A leucine on a strand of 4-hydroxybenzoyl-CoA thioesterase from Rhodospirillales offered two things to an 80-residue minibinder: a backbone to pair with and a nonpolar side chain to cover. All structures here were computed, and each change in binding reflects how a prediction model judged the interface, with nothing measured.

Target: MKSNRYDMTVPWGDCDPADIVFYPNYFRWFENGTTELFASVGLELPQMFKDHGILGIPILDAHAKFMRPSRFRNVITVESAIESWGNSSFKVIHKIYNGGVEAVIGHEVRGWVVIDETHVSGIRAVCVPDDIRARFD

Starting binder: MDFSGLSLEDVVELLRDIFADSGDEEVLETLEDPEVTDPNEIRLQVSVDRDGRYYVFYIQADGEPEPPFPFPFSFMRLEQ

A model of the two together, with the target as the first chain:
Amino acid sequence: MKSNRYDMTVPWGDCDPADIVFYPNYFRWFENGTTELFASVGLELPQMFKDHGILGIPILDAHAKFMRPSRFRNVITVESAIESWGNSSFKVIHKIYNGGVEAVIGHEVRGWVVIDETHVSGIRAVCVPDDIRARFD
Amino acid sequence: MDFSGLSLEDVVELLRDIFADSGDEEVLETLEDPEVTDPNEIRLQVSVDRDGRYYVFYIQADGEPEPPFPFPFSFMRLEQ
């Protein structure tokens, strides 16, 4: 199973006044983790959307378990991988390490979606292509 | 953030619509039951309507995290 890692130093702007990471920023870091994971297998998201005629791969559900806070200037590692494939969806797992210790575990459920005006939402989940799935084998 | 007056049930209905023909039964079951019982967890349930408006519900269990995790604030108790 393919995974990707990137490091970042926690900036002042991602922290509250007590220099602890403001927790919604972890979800931004997961989003970047997904972007970098796809890039690591040759899939640049804007081009992938065009090539496959999709609207995108929006998050439809996400959750995170917080075990340790991170602080200004901490160096963290974000590790991301495809956890599982549904027919028209997939799960991404993210692990955040701080000082080599697992600090946060996150999960995202994403859909492979197209515009479909016949649906109330205006979008519809469609089957993830085999060639996309194969990139992560 | 609920900007339109939609309930969580309305958002779940939008998710059902998105996945109506998809064959993703297990995912739908997960999305339809957004239970959070661990105080150390935060869950986001997201949907979008035809106008491109995003609906984000932050879901958090009652209780204090163990070990204590200092969340800076708790705005996650959005109305149902």

That leucine, the target's Leu60, paired with the binder's Val46 and lay against its Leu15 and Phe19. Each mutant below was made from the parent, the best design up to that point. Mutated residues belong to the binder, and their contact partners to the target.

The first mutant changed serine 7 to threonine, tyrosine 58 to alanine and phenylalanine 69 to methionine. Ser7 had no partner, Tyr58 grazed Tyr23, and Phe69 lay against Phe66, Arg68 and Pro69. Relative to the parent, the mutations strengthened the predicted association and were kept. Met69 made no lasting contact, but the binder shifted, its Val48 reaching Pro58 and its Arg50 pairing with Glu117. Shedding two aromatic rings may have allowed a better seating.

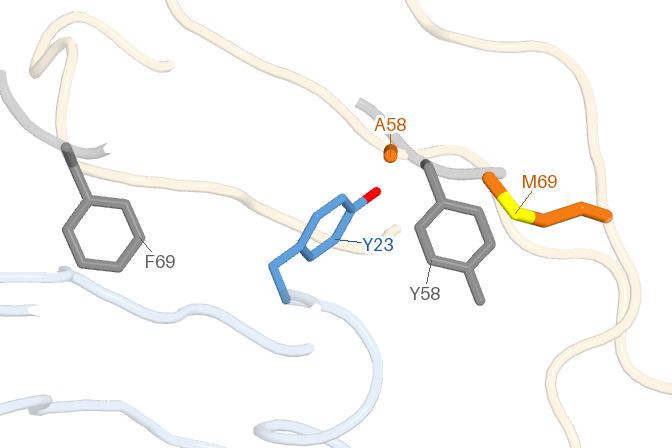
Phenylalanine 69 to methionine and tyrosine 58 to alanine near target Tyr23, with old side chains gray, new ones orange and target residues blue. Throughout, dashed lines are the polar contacts of just the one model drawn; the text follows the consensus of the predictions, so the two can differ.

Next came phenylalanine 3 to tyrosine, phenylalanine 75 to serine and methionine 76 to valine. Phe3 was free, Phe75 rested on Phe49, and Met76 brushed Phe49, Leu55 and Pro58. As modeled, the set appeared to enhance binding, and it became the parent. The new side chains touched little, but the binder's Tyr54 hydrogen-bonded to Ile59 and its Ser74 to Glu31, perhaps because a slimmer loop could settle differently.

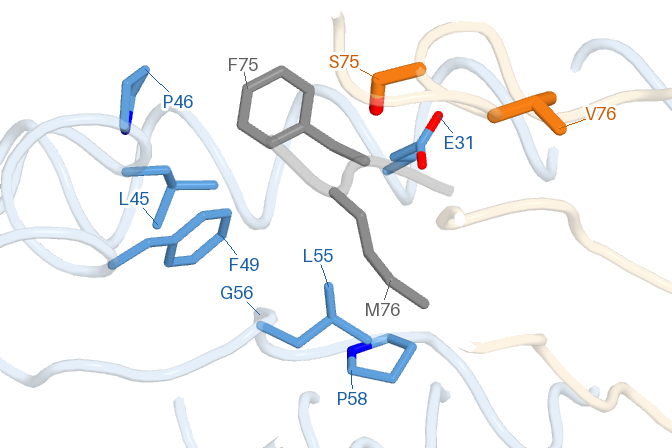
Phenylalanine 75 to serine and methionine 76 to valine, with target Glu31, Phe49, Leu55 and Pro58.

Glycine 5 to lysine and glutamine 80 to asparagine, both away from the target, accompanied serine 74 to threonine, at a residue bonded to Glu31. The resulting binder was predicted to hold less tightly. The pose moved, and both Thr74 and the binder's Tyr54 lacked their former bonds. No single mutation could be blamed.

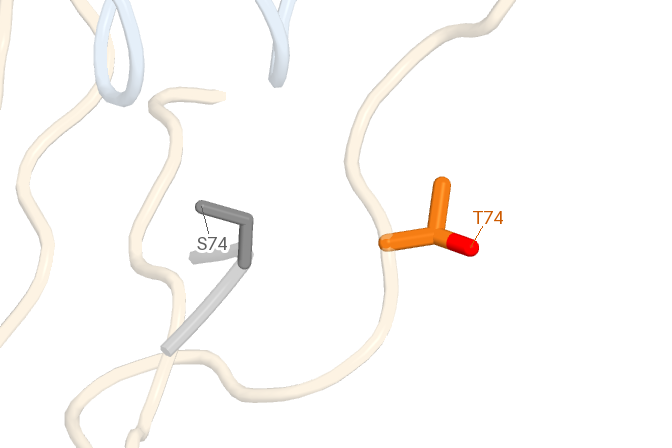
Serine 74 to threonine, with the old binder overlaid on the new pose.

The binder was then altered by tyrosine 54 to valine, phenylalanine 73 to lysine and serine 75 to arginine. Tyr54 had covered Pro58 and Ile59, Phe73 met Phe27, Glu31 and Ile59, and Ser75 skimmed Glu31. The computed grip loosened. None of the replacements held a contact in the shifted pose, suggesting that the rings had usefully covered the nonpolar surface around Ile59.

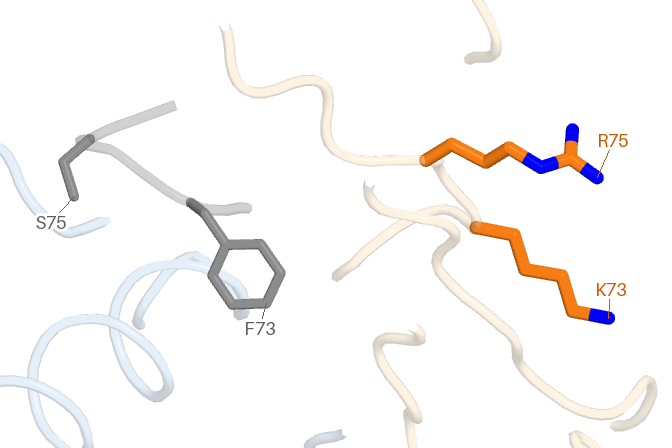
Phenylalanine 73 to lysine and serine 75 to arginine, with the old binder overlaid on the new pose.

Another mutant combined leucine 14 to alanine, aspartate 17 to valine, arginine 50 to asparagine and leucine 78 to valine. Leu14 touched Ser121, Asp17 bonded to the loop from His119 to Ser121, Arg50 paired with Glu117, and Leu78 grazed Leu55. The predicted association was weaker than the parent's. Only glancing contacts remained at these positions. Valine cannot accept the side-chain hydrogen bonds that aspartate did, a plausible part of the loss.

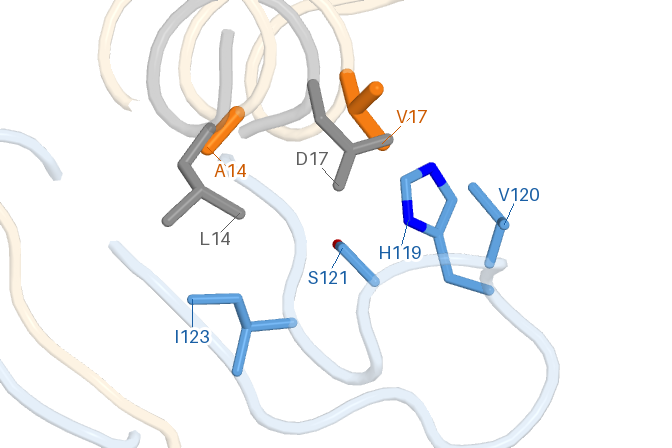
Aspartate 17 to valine and leucine 14 to alanine beside target His119, Val120 and Ser121.

Isoleucine 42 to glutamine was modeled with tyrosine 54 to glutamate and alanine 58 to glutamine. Ile42 sat among Tyr23, Phe27 and Phe66, Tyr54 lay on Pro58 and Ile59, and Ala58 barely reached Tyr23. Predicted binding was severely impaired, and no reliable pose emerged. Polar groups were probably poor substitutes against these nonpolar patches.

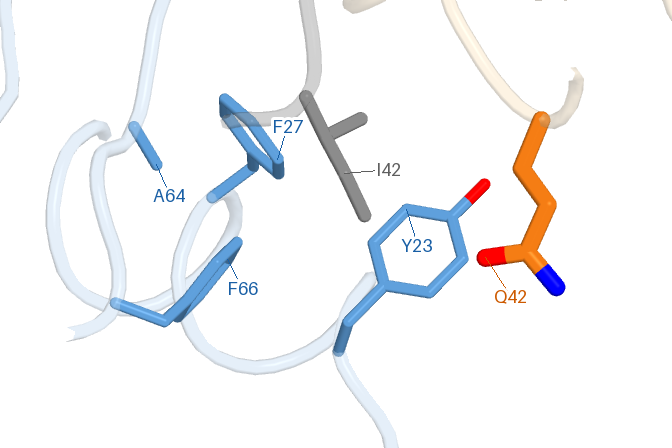
Isoleucine 42 to glutamine, overlaid on the parent's pose among target Tyr23, Phe27 and Phe66.

Glutamine 45 to isoleucine replaced a residue bonded to the backbone of Leu60, while phenylalanine 57 to histidine, proline 65 to valine and glutamate 79 to leucine fell outside the interface. Together they probably left the binder holding more tightly, by prediction, and all were carried forward. Ile45 packed on Asp61, and the binder's Ile18 and Phe19 reached Arg124 and Gly111. Isoleucine favors strands and may have steadied the pairing edge, though its contribution was not isolated.

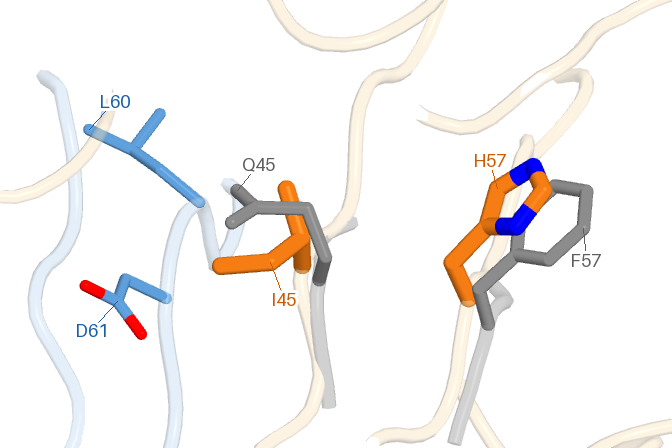
Glutamine 45 to isoleucine and phenylalanine 57 to histidine, with target Leu60 and Asp61.

Arginine 50 to glutamate reversed the charge facing Glu117, alongside proline 70 to glutamate and glutamine 80 to asparagine, at residues without partners. The modeled grip stayed much as it was, and the parent was retained. Glu50 still touched Gly122, but the salt bridge was gone. That ion pair apparently mattered little, as is common near solvent.

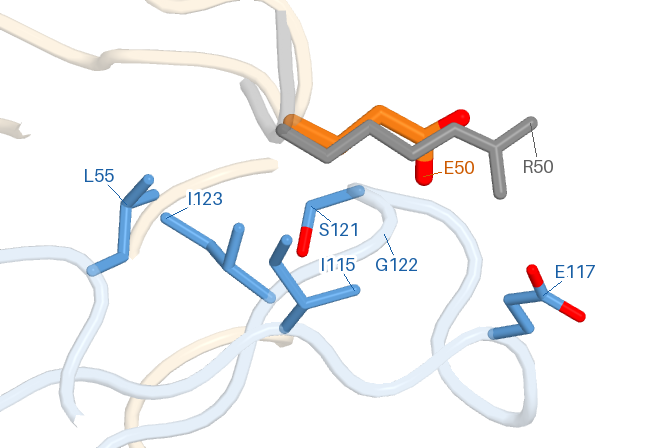
Arginine 50 to glutamate near target Glu117 and Gly122.

Valine 27 to tyrosine, valine 76 to isoleucine and leucine 78 to isoleucine followed. Val27 touched Val109, Val76 lay on Leu55 and Pro58, and Leu78 on Leu55. They scarcely altered the predicted association. Tyr27 added a hydrogen bond to Asp61, while the binder's Ile45 lost its contact there, possibly an even trade. Both new isoleucines preserved nonpolar packing.

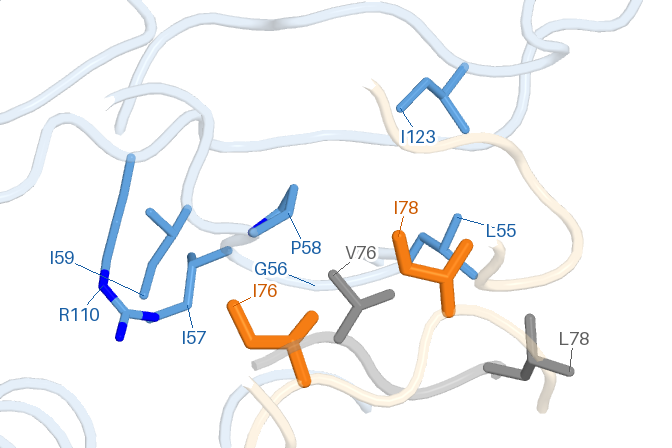
Valine 76 to isoleucine and leucine 78 to isoleucine near target Leu55 and Pro58.

Leucine 15 to phenylalanine came with aspartate 24 to phenylalanine and leucine 79 to valine. Leu15 covered Leu60, Asp24 bonded to the backbone of Asn87, Ser88 and Ser89 and to both serine hydroxyls, and Leu79 was free. In the model, binding appeared greatly impaired. Phe15 stayed on Leu60, but Phe24 lay elsewhere, against Leu60, Val113 and Ile123 to Ala125. The added packing apparently could not replace a carboxylate held by several donors.

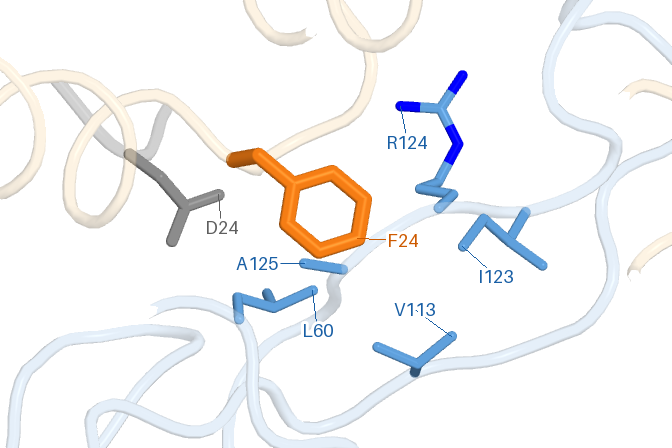
Aspartate 24 to phenylalanine, with the old binder overlaid on the new pose, near target Leu60, Val113 and Ile123.

The next mutations were glycine 23 to leucine, arginine 50 to glutamine and leucine 79 to tyrosine. Gly23 brushed Asn87, Arg50 met Glu117 and Gly122, and Leu79 had no partner. This binder was expected to hold far less tightly. The pose shifted, Leu23 displaced the binder's Leu15 from Leu60, and Gln50 touched nothing. Since position 50 had tolerated glutamate, the likelier cause was loss of a flexible glycine beside the binder's Asp24.

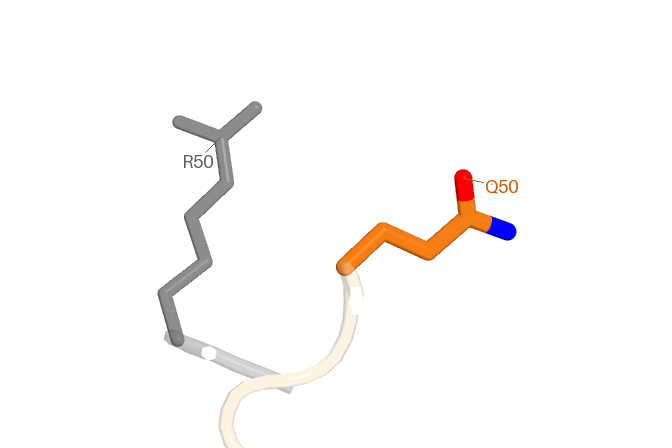
Arginine 50 to glutamine, with the old binder overlaid on the new pose.

Aspartate 24 to methionine, leucine 44 to phenylalanine and arginine 50 to leucine altered the residues facing the Asn87 loop, Phe27 and Glu117, respectively. The predicted grip loosened drastically, leaving no dependable pose. Methionine could not reproduce the carboxylate's bonds, and a ring at 44 may have crowded the paired strands.

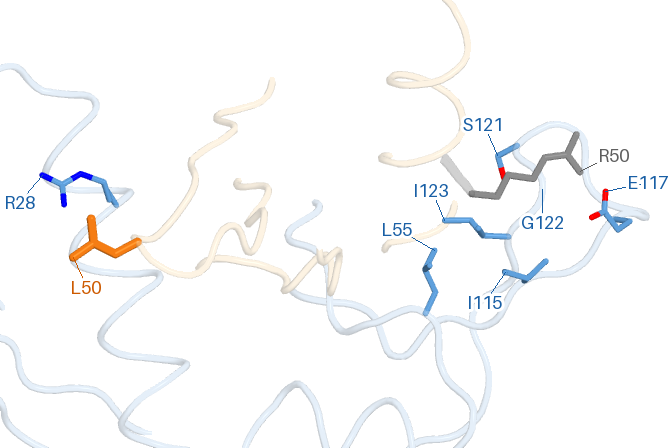
Arginine 50 to leucine, overlaid on the parent's pose near target Glu117 and Gly122.

Phenylalanine 19 to aspartate, aspartate 24 to alanine, arginine 43 to tyrosine and phenylalanine 71 to methionine were made together. Phe19 met Leu60, Gly111 and Ala125, Asp24 held the Asn87 loop, Arg43 engaged Asp61 and His63, and Phe71 touched Phe27. The computed association was much weaker than the parent's, with no trustworthy pose. Burying a charge at 19 while removing two polar anchors could account for this.

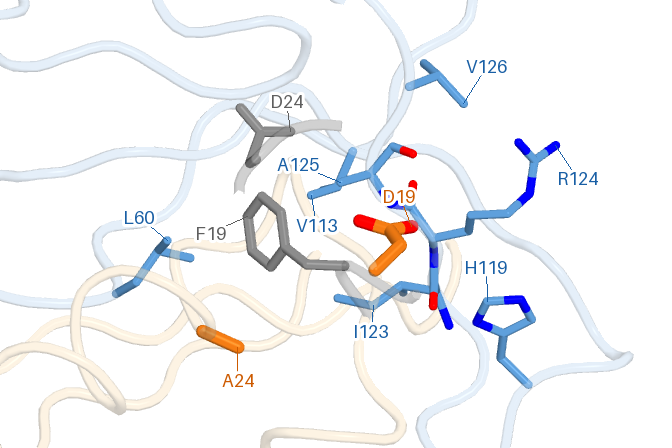
Aspartate 24 to alanine and phenylalanine 19 to aspartate, overlaid on the parent's pose near target Leu60 and Ala125.

Threonine 37 to lysine and leucine 79 to aspartate, at positions without partners, joined valine 76 to methionine, over Leu55 and Pro58. Modeled binding appeared unaffected. Met76 kept both contacts and added Gly56, suggesting that this patch accepted nonpolar side chains of different lengths.

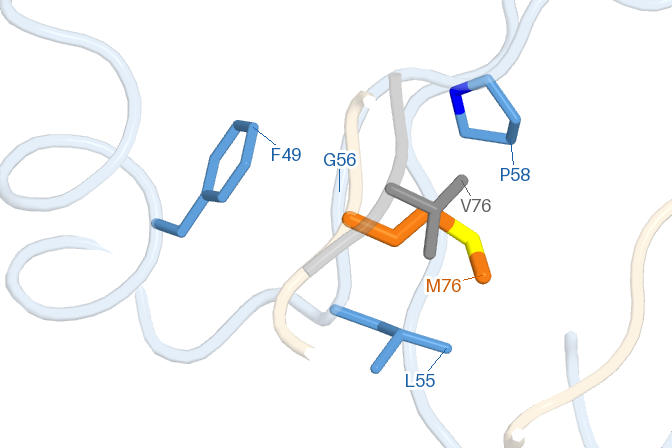
Valine 76 to methionine beside target Leu55, Gly56 and Pro58.

Asparagine 40 to lysine was combined with serine 74 to threonine and glutamine 80 to asparagine. Asn40 and Ser74 bonded through their backbones to Phe66 and Glu31, and Gln80 was free. The prediction left the binder holding about as tightly. Both bonds survived, as main-chain bonds can when side chains change. Thr74 and Asn80 were thus tolerated in this parent.

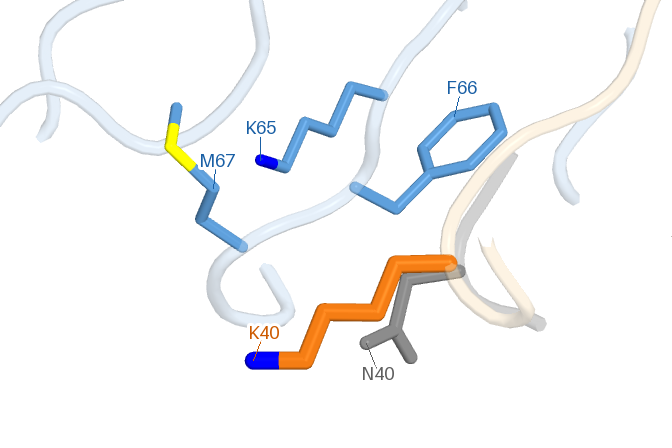
Asparagine 40 to lysine near target Lys65, Phe66 and Met67.

The binder was also altered by phenylalanine 19 to leucine, aspartate 24 to glutamate and serine 75 to arginine. The old residues met the Leu60 patch, the Asn87 loop and Glu31, respectively. The computed grip was essentially unchanged. Arg75 lost contact, but Leu19 still covered Leu60 and Glu24 reproduced the loop's hydrogen bonds. Chemical character seemed to matter more than exact size at 19 and 24.

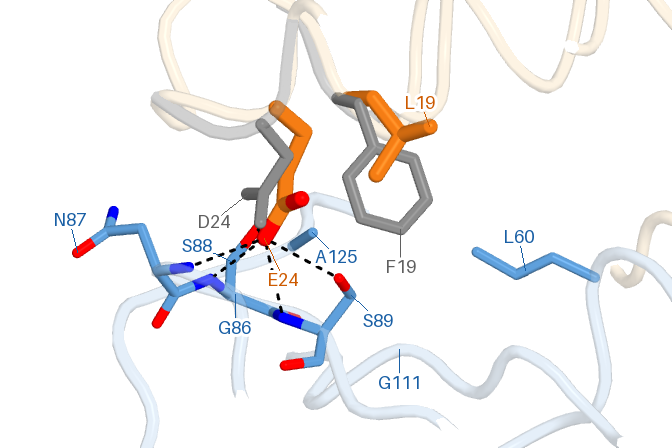
Aspartate 24 to glutamate and phenylalanine 19 to leucine, with target Leu60, Asn87, Ser88 and Ser89.

Glutamate 26 to aspartate and leucine 28 to isoleucine changed residues without partners, and leucine 78 to arginine one resting on Leu55. Relative to the parent, the predicted association hardly moved. Ile28 grazed Leu60 and Arg78 left the target, while the binder's Arg77 packed on Leu55, perhaps compensating.

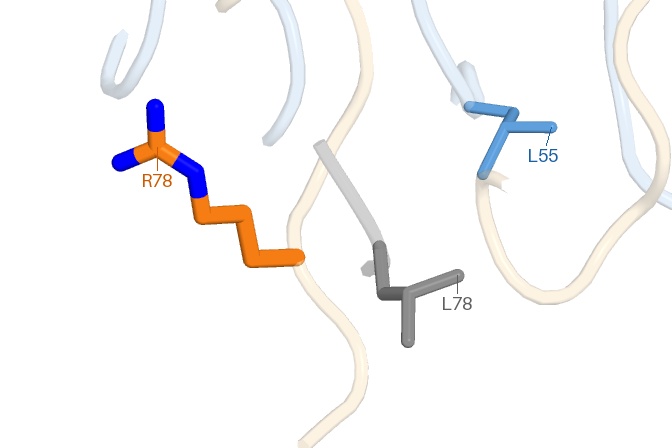
Leucine 78 to arginine beside target Leu55.

The best design was therefore the seventh mutant, which also carried the mutations of the first two. Its interface was confidently modeled, and its predicted binding far exceeded that of the start.

Final binder: MDYSGLTLEDVVELLRDIFADSGDEEVLETLEDPEVTDPNEIRLIVSVDRDGRYYVHAIQADGEVEPPMPFPFSSVRLLQ

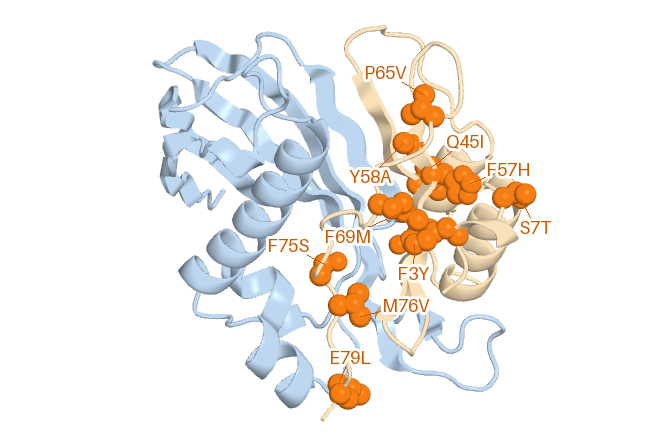
The final complex, with the target pale blue, the binder pale orange and side chains changed from the start as orange spheres.

The predictions favored a binder strand whose residues 40, 42, 44 and 46 paired with the target's Phe66, Ala64, Ala62 and Leu60. They favored nonpolar side chains at binder positions 42 and 44 against the target's aromatic patch, at 15 and 19 over Leu60, and at 73 against Ile59. Among polar contacts, the best supported was aspartate or glutamate at 24 facing the target's Asn87 to Ser89, followed by Asp17 at the His119 loop. Binder positions 40, 50 and 75 to 80 tolerated some variation. Although mutations were only tested in groups, the predictions argued against a nonpolar residue at 24, bulk at 23, a polar residue at 42 and a charge at 19.